The target is an Activator of Hsp90 ATPase homologue 1/2-like C-terminal domain-containing protein from Bacteroidota.

Target sequence: MKRSIRYEKTYPHPPEKLWKLIADSKILSEWLMPNDLLPVVGHKFTFKTKPGPGFDGIVYCVVLEVVVNEKLVYSWTGGPIKNSMVSWTLTALNGETHLLFEHTGFEGLAPVAISFLLGRGWKKNIYKLFDQRLKLIR

Starting nanobody binder, numbered sequentially along the chain: QVQLAESGGGLVQPGGSLRLSCSASGGDDSFAYMGWYRQAPGKQRELVASIFSISPRYTNYADSVKGRFTISRDNVEKRVYLEMNNLKPEDTAVYYCNAIYAPDEYWGQGTQVTVSS

Structure prediction before any mutation:
Amino acid sequence: MKRSIRYEKTYPHPPEKLWKLIADSKILSEWLMPNDLLPVVGHKFTFKTKPGPGFDGIVYCVVLEVVVNEKLVYSWTGGPIKNSMVSWTLTALNGETHLLFEHTGFEGLAPVAISFLLGRGWKKNIYKLFDQRLKLIR
Amino acid sequence: QVQLAESGGGLVQPGGSLRLSCSASGGDDSFAYMGWYRQAPGKQRELVASIFSISPRYTNYADSVKGRFTISRDNVEKRVYLEMNNLKPEDTAVYYCNAIYAPDEYWGQGTQVTVSS
């Protein structure tokens, strides 16, 4: 049993603003989770959140790819999720930015079940909350 | 417990080639991240190349080695390779194999690469 999460949306903002939402540790902590992300390939960082059964509340990540204002990829391991990958792709289009978001590598019953919960959180941010947050970023 | 062993280092002339090998024992099928780092005397260790082998597979390279170095992985034997072509004196360093099986990180003992006339 395998699953991947994929969302796309175009925003009326330059890619530099979207980059801040996804790659600035302080801004990222406001909408996702407390973290120590640096957009440097090989950088190891964590997200920290509430613990639960089988989950110590820590997501372990390694930055895999960085192209400033265009691409950010990191691994995602936590609880039953042994290995997965988050990918943010930004494409500039005539003063707008197209976002492609992917979270891949969910395999097995428990990881696939969790992927539906994670997918709802990603969807809410991408399709609803980012619009408002982008207006507040300088 | 994961253990890493490197081989393939040595002395080579500028323009030459070397192939580094790293084997991992004790990892499992979810053991996805492996990389090569290098450290020259008096300098900080830097990432050379990395491979993330779950779908989709990702490879990445330091700018200084793009087009000259290739990272690859043996699907069967849990080995990672670094093919180094057109070697330059500035590539002289100890090369370390790295693997991450969260929360743990593993390093090999290093293999010396020397590029000299």

Every structure and every effect on binding described here is predicted by computation rather than measured.

Round 1 changes the starting binder from Y to S at position 58, in CDR2, and from A to I at position 102, in CDR3. The starting design has no reliable placement on the target, so neither original residue has known partners. The changes are predicted to render the binder less potent at binding the target. The variant cannot be placed reliably either, leaving no contacts to explain the result. The starting sequence remains the working design.

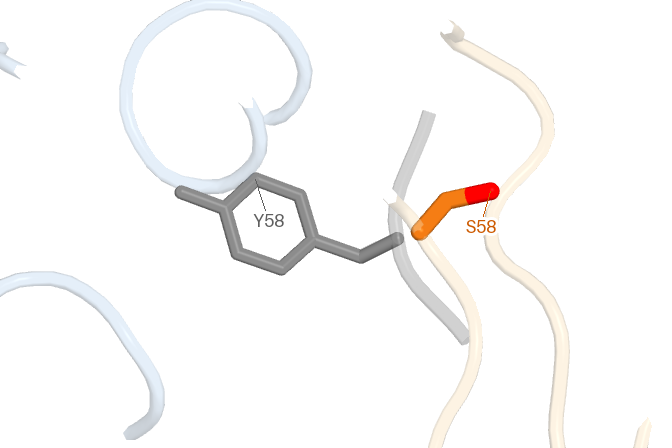
Y to S at position 58, with the old binder laid onto the new pose, the old side chain gray and the new one orange; target residues, blue in these close-ups, are too distant to be drawn here. Each close-up shows one of several predicted models, with close polar atoms joined by dashes; the discussion ignores those that don't recur across predictions.

Round 2 pairs Y to S at position 58 with Y to Q at position 33, in CDR1. Neither tyrosine has established contacts. For the binder in complex with the target, the pair is predicted to be affinity-reducing. The binding mode stays uncertain, so the loss cannot be traced to either side chain, and both changes are dropped.

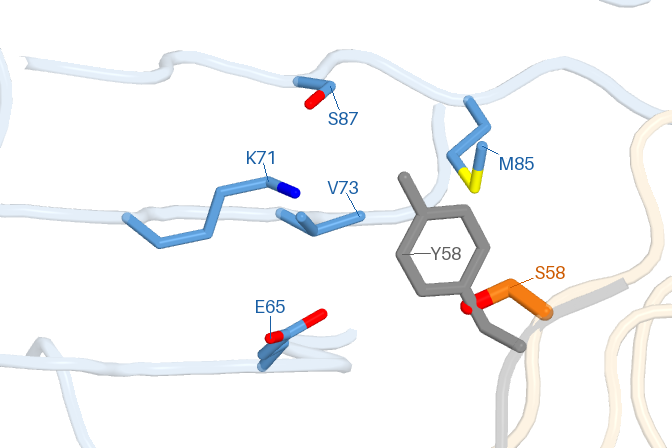
Y to S at position 58, with target residues E65, K71, V73, M85 and S87.

Round 3 makes a single change, Y to I at position 58, where the tyrosine's partners are still undefined. This leaves the nanobody a stronger predicted binder. A credible complex emerges, with I58 resting against target L64, V73 and M85. A compact, branched hydrocarbon probably fits this nonpolar strand surface better than a long aromatic ring bearing a hydroxyl. I58 enters the working design.

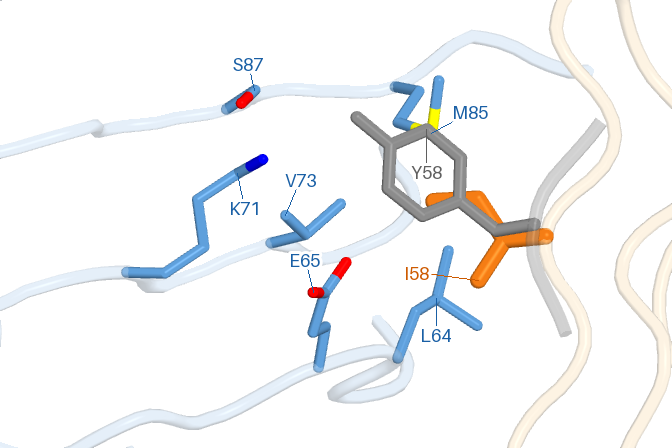
Y to I at position 58, with target residues including L64, V73 and M85.

Round 4 introduces A to V at position 32, in CDR1, and P to I at position 103, in CDR3. Binder A32 lies against target N83, and binder P103 against target Y60. Carrying both changes, the nanobody is predicted to be a much weaker binder than the working design. Its position on the target becomes uncertain. The added bulk may be hard to accommodate in this particular sequence, but the two effects cannot be separated, and neither change is kept.

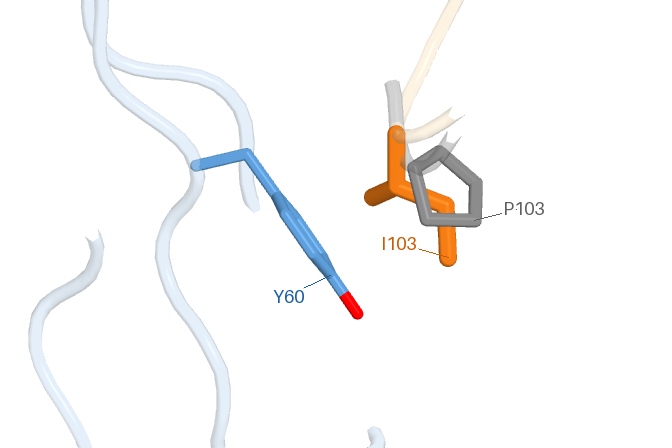
P to I at position 103, with the variant laid onto the earlier design's pose beside target Y60.

Round 5 combines S to T at position 53, in CDR2, with I to D at position 100, in CDR3. Binder S53 has no persistent partner, while I100 just grazes target V62. Relative to the working design, the pair is expected to be highly detrimental to binding. No dependable complex remains. A carboxylate beside a nonpolar valine is a plausible cause, although this round does not isolate it. The working design stays as it is.

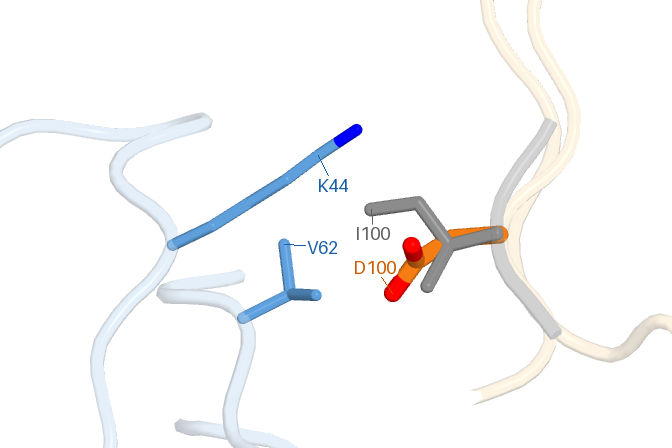
I to D at position 100, with target K44 and V62.

Round 6 changes F to A at position 52, in CDR2, and P to I at position 103. Binder F52 presses against target L64, S75 and M85, and P103 against target Y60. This variant is a stronger predicted binder than the working design. A52 retains only L64, and I103 keeps the contact with Y60. Elsewhere, binder Y33 reaches target G42 and binder I58 reaches E65, while binder A32 and A102 ease away from N83 and Y60, respectively. Removing the ring may let the nanobody settle differently on the strands, but neither change can be credited alone. Both are carried forward.

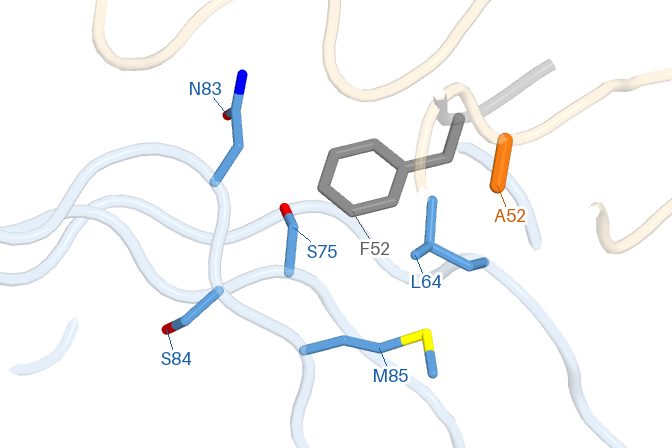
F to A at position 52, with target residues including L64, S75 and M85.

Round 7 alters adjacent CDR3 residues, Y to G at position 101 and A to P at position 102. Binder Y101 lightly brushes target K82 and N83, and A102 does the same with target Y60 and T77. The changes are predicted to render the binder far less potent. The complex is no longer well defined. Glycine frees the backbone and proline restricts it, so a distorted loop is a likelier explanation than the loss of such faint contacts. Both are discarded.

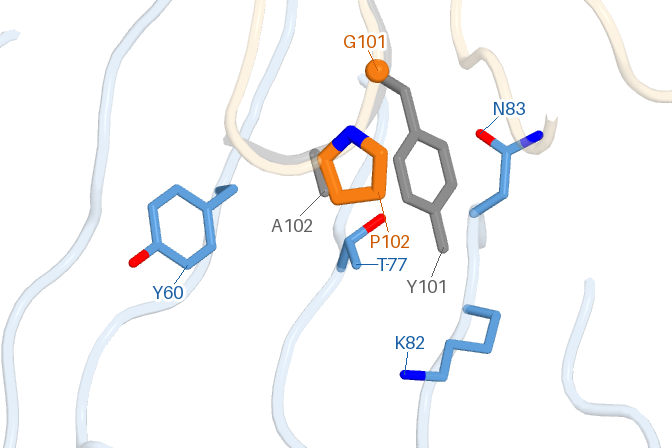
Y to G at position 101 and A to P at position 102, with target Y60, T77, K82 and N83.

Round 8 tests I to D at position 100 on its own. In the present working design, binder I100 sits against target K44 and V62. In the modelled complex, the change is strongly affinity-reducing, and the nanobody loses its defined placement. Isoleucine can cover both the valine and the hydrocarbon stem of the lysine, whereas aspartate is shorter and costly to strip of water. The site thus appears to need nonpolar cover despite the nearby positive charge. I100 stays.

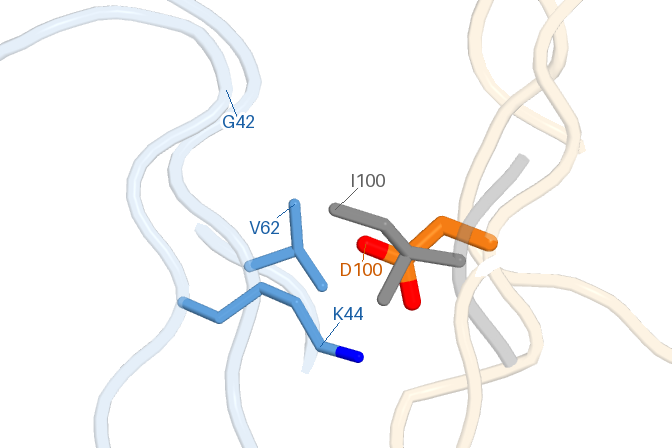
I to D at position 100, with target G42, K44 and V62.

Round 9 makes A to L at position 32 and I to Y at position 103. Binder A32 is at the edge of contact with target V62, L64, S75 and N83, and I103 leans on target Y60. The pair leaves the nanobody a much weaker predicted binder. No trustworthy arrangement is found. Either larger side chain could crowd the interface, and the working design takes neither.

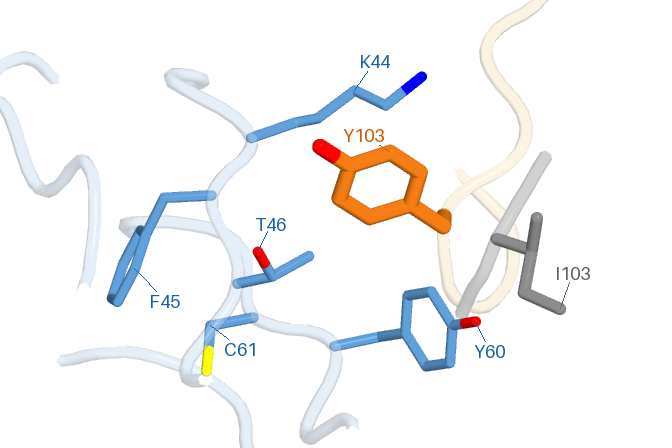
I to Y at position 103, with target residues including K44, T46 and Y60.

Round 10 changes only A to L at position 102, where the alanine skims target Y60 and T77. Carrying L102, the nanobody is expected to bind much more weakly than the working design. The leucine keeps just a faint contact with T77, while binder S53 gains a hydrogen bond to target N83 and binder I54 meets target S84. These contacts do not account for so large a loss. A preference for a small residue would, however, fit the results with isoleucine and proline here, both tested alongside other changes. A102 is retained.

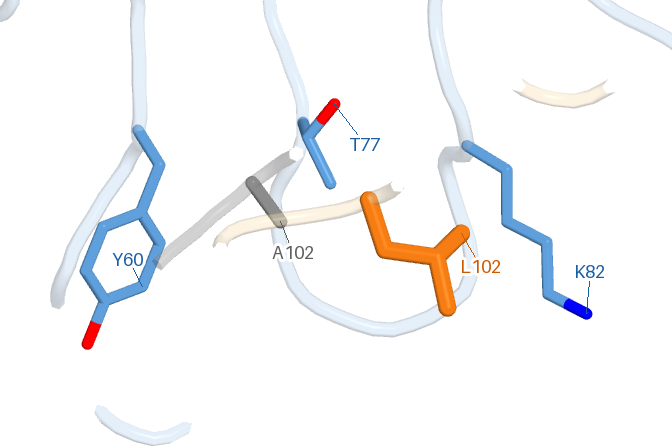
A to L at position 102, with target Y60, T77 and K82.

Round 11 combines A to R at position 32 with I to V at position 58. Binder A32 makes marginal contact with target V62, L64, S75 and N83, and I58 rests on target E65 and V73. Relative to the working design, the pair is predicted to be very damaging to binding. The variant has no reliable binding mode. Arginine may be too long and too charged for its partly nonpolar surroundings, and valine may cover less of V73, but their shares are unknown. Neither is adopted.

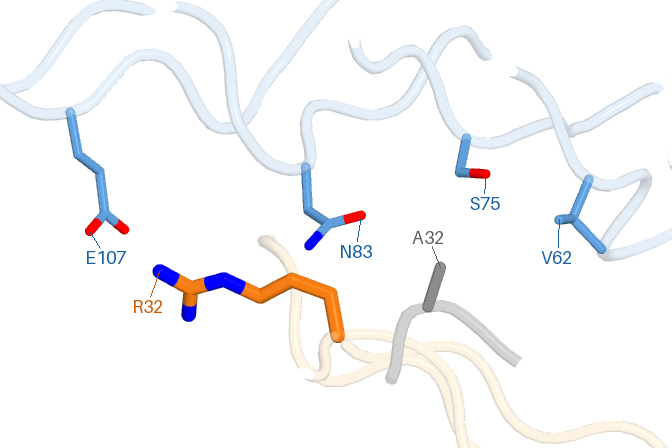
A to R at position 32, with target V62, S75, N83 and E107.

Round 12 introduces A to V at position 32 and I to L at position 54, in CDR2. Binder A32 has the same marginal contacts, and I54 lies on target M85. This variant is a stronger predicted binder than the working design. V32 fits against target S75 and N83, and L54 extends across L64, S75, N83 and M85. Together they probably fill space that was loosely occupied. V32 was also part of the unfavorable pair in round 4, so its effect may depend on its companions, including the smaller residue now at position 52. Both changes join the working design.

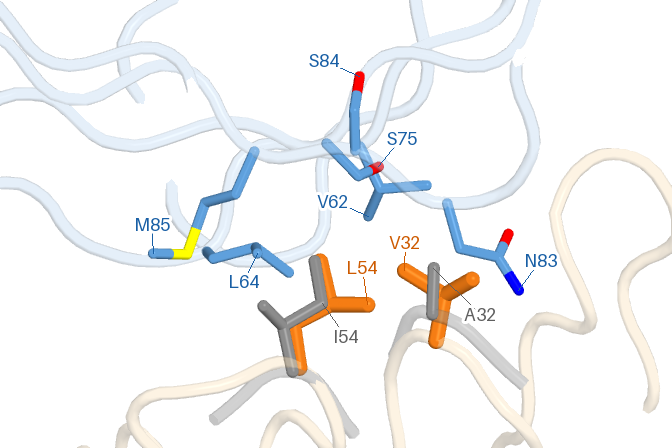
A to V at position 32 and I to L at position 54, with target residues including L64, S75, N83 and M85.

Round 13 applies S to T at position 53 and I to D at position 100 to the updated design. Binder S53 lacks a steady partner, and I100 covers target K44 and V62. The pair is predicted to render the binder far less potent. Here D100 forms a salt bridge with K44 but gives up V62, and T53 only grazes target N83. Binder F31 gains a backbone hydrogen bond to N83 and L54 reaches S84, while binder V32, Y33 and A52 lose their packing with N83, G42 and L64, respectively. In line with round 8, the ion pair apparently cannot repay the lost nonpolar contact. Both changes are set aside.

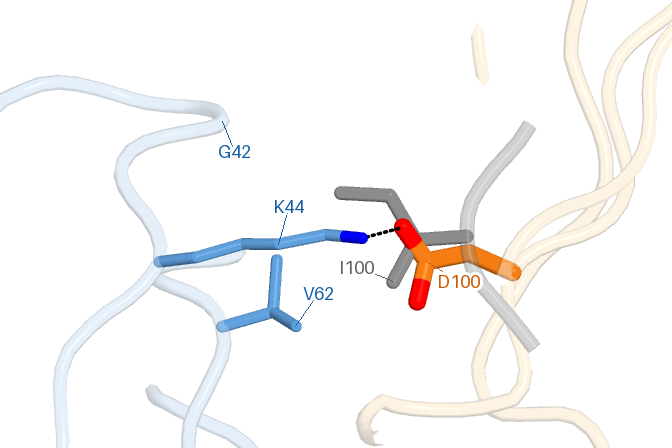
I to D at position 100, with target G42, K44 and V62.

Round 14 makes S to D at position 55, in CDR2, and E to D at position 105, in CDR3. Binder S55 lightly touches target M85 and T104, while E105 both lies along target K44 and forms a salt bridge with it. For the modelled complex, the pair is affinity-reducing. D105 keeps the salt bridge without the packing, and D55 only brushes M85. Binder D29, F31 and L54 gain contacts with target K82, N83 and S84, respectively, but binder V32 leaves N83 and Y33 leaves G42 and V62. The shorter acid may draw the nanobody out of position, or the new charge near M85 may be unfavorable. Neither change is kept.

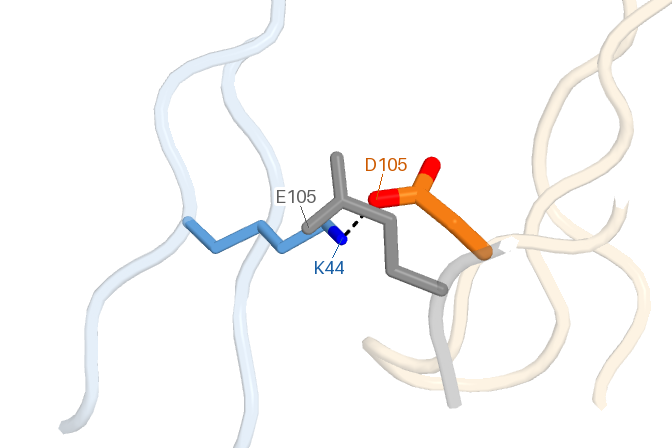
E to D at position 105, with target K44.

Round 15 changes L to N at position 54 and I to H at position 103. Binder L54 spans target L64, S75, N83 and M85, and I103 rests on target Y60. The changes leave the nanobody a stronger predicted binder. N54 hydrogen-bonds to both the backbone and the side chain of target N83 while staying against M85, and binder S53 also gains a hydrogen bond to N83. H103 maintains the contact with Y60. An amide can both donate and accept hydrogen bonds, which probably suits this polar target loop, although the histidine may contribute too. Both enter the working design.

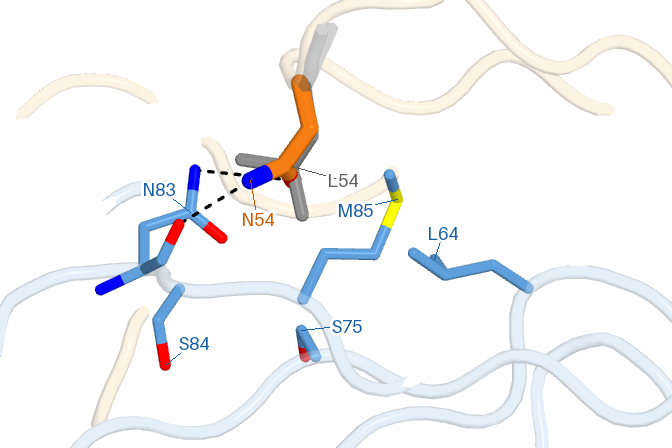
L to N at position 54, with target residues including N83, S84 and M85.

Round 16 makes N to L at position 54 and R to K at position 57, in CDR2. Binder N54 is hydrogen-bonded to target N83 and touches M85, whereas R57 has no lasting target contact. Carrying this pair, the nanobody is predicted to bind more weakly than the working design. L54 lies against S75, N83 and M85, but the hydrogen bonds to N83 from positions 53 and 54 disappear. Because K57 also has no steady partner, the missing bonds are the likelier cause. N54 and R57 remain.

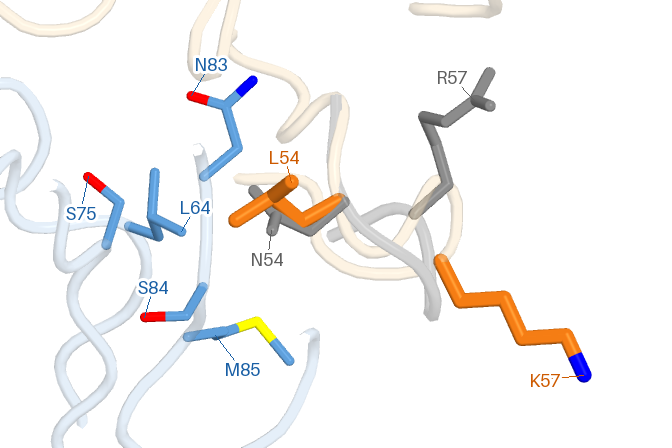
N to L at position 54 and R to K at position 57, with target residues including S75, N83 and M85.

Round 17 combines N to M at position 54 with I to Y at position 58. Binder N54 engages target N83 and M85, and I58 covers target L64, E65 and V73. Relative to the working design, the pair is expected to be severely detrimental to binding. M54 lies along N83, S84 and M85 without the asparagine's hydrogen bonds. Y58 touches E65, V73 and M85 but not L64, and binder V32 loses N83. Both changes plausibly contribute, consistent with rounds 3 and 16, and both are dropped.

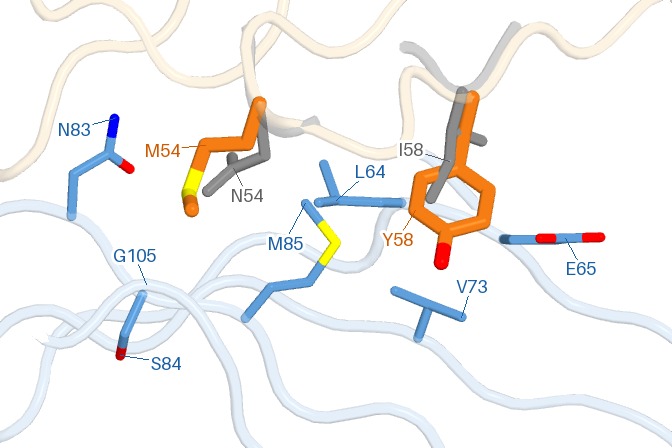
N to M at position 54 and I to Y at position 58, with target residues including L64, V73, N83 and M85.

The best design overall is the one from round 15, which differs from the start by V32, A52, N54, I58 and H103. It has a confidently modelled interface and is predicted to bind far better than the starting nanobody.

Final sequence: QVQLAESGGGLVQPGGSLRLSCSASGGDDSFVYMGWYRQAPGKQRELVASIASNSPRITNYADSVKGRFTISRDNVEKRVYLEMNNLKPEDTAVYYCNAIYAHDEYWGQGTQVTVSS

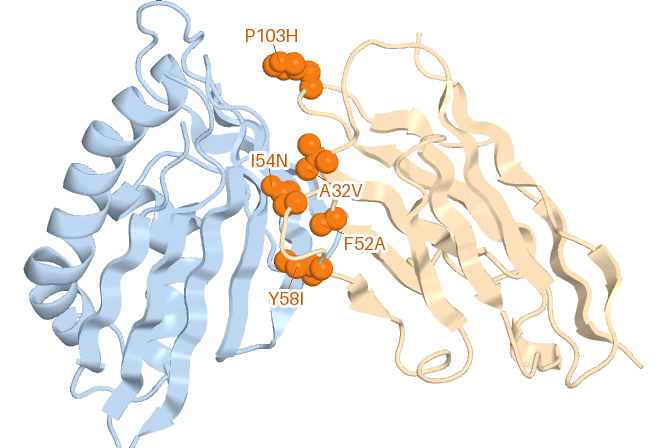
The whole final complex, with the target pale blue, the binder pale orange and the side chains that differ from the start as orange spheres.

The predictions favor a binder that covers the target's nonpolar strand surface with closely fitting side chains and meets its polar edges with matching groups. Binder I58, whose benefit is shown in isolation, covers target L64, E65 and V73, and a nonpolar I100 covers K44 and V62. A modestly sized V32 meets V62 and N83, a small A52 meets L64, and Y33 spans G42, V62 and L64. In the framework, binder L47 and N60 rest on target V41, and N60 hydrogen-bonds to the backbone of L64.

At the edges, the predictions favor hydrogen-bonding residues, S53 and N54, facing target N83, and a glutamate at position 105 pairing with K44. Binder H103 rests on target Y60, and a small A102 on T77. The clearest changes to avoid are aspartate at position 100, even when it can reach K44, and leucine at position 102. Evidence from paired changes also argues against leucine or arginine at 32, serine or valine at 58, glycine with proline at 101 and 102, and trading the amide at 54 for a nonpolar side chain.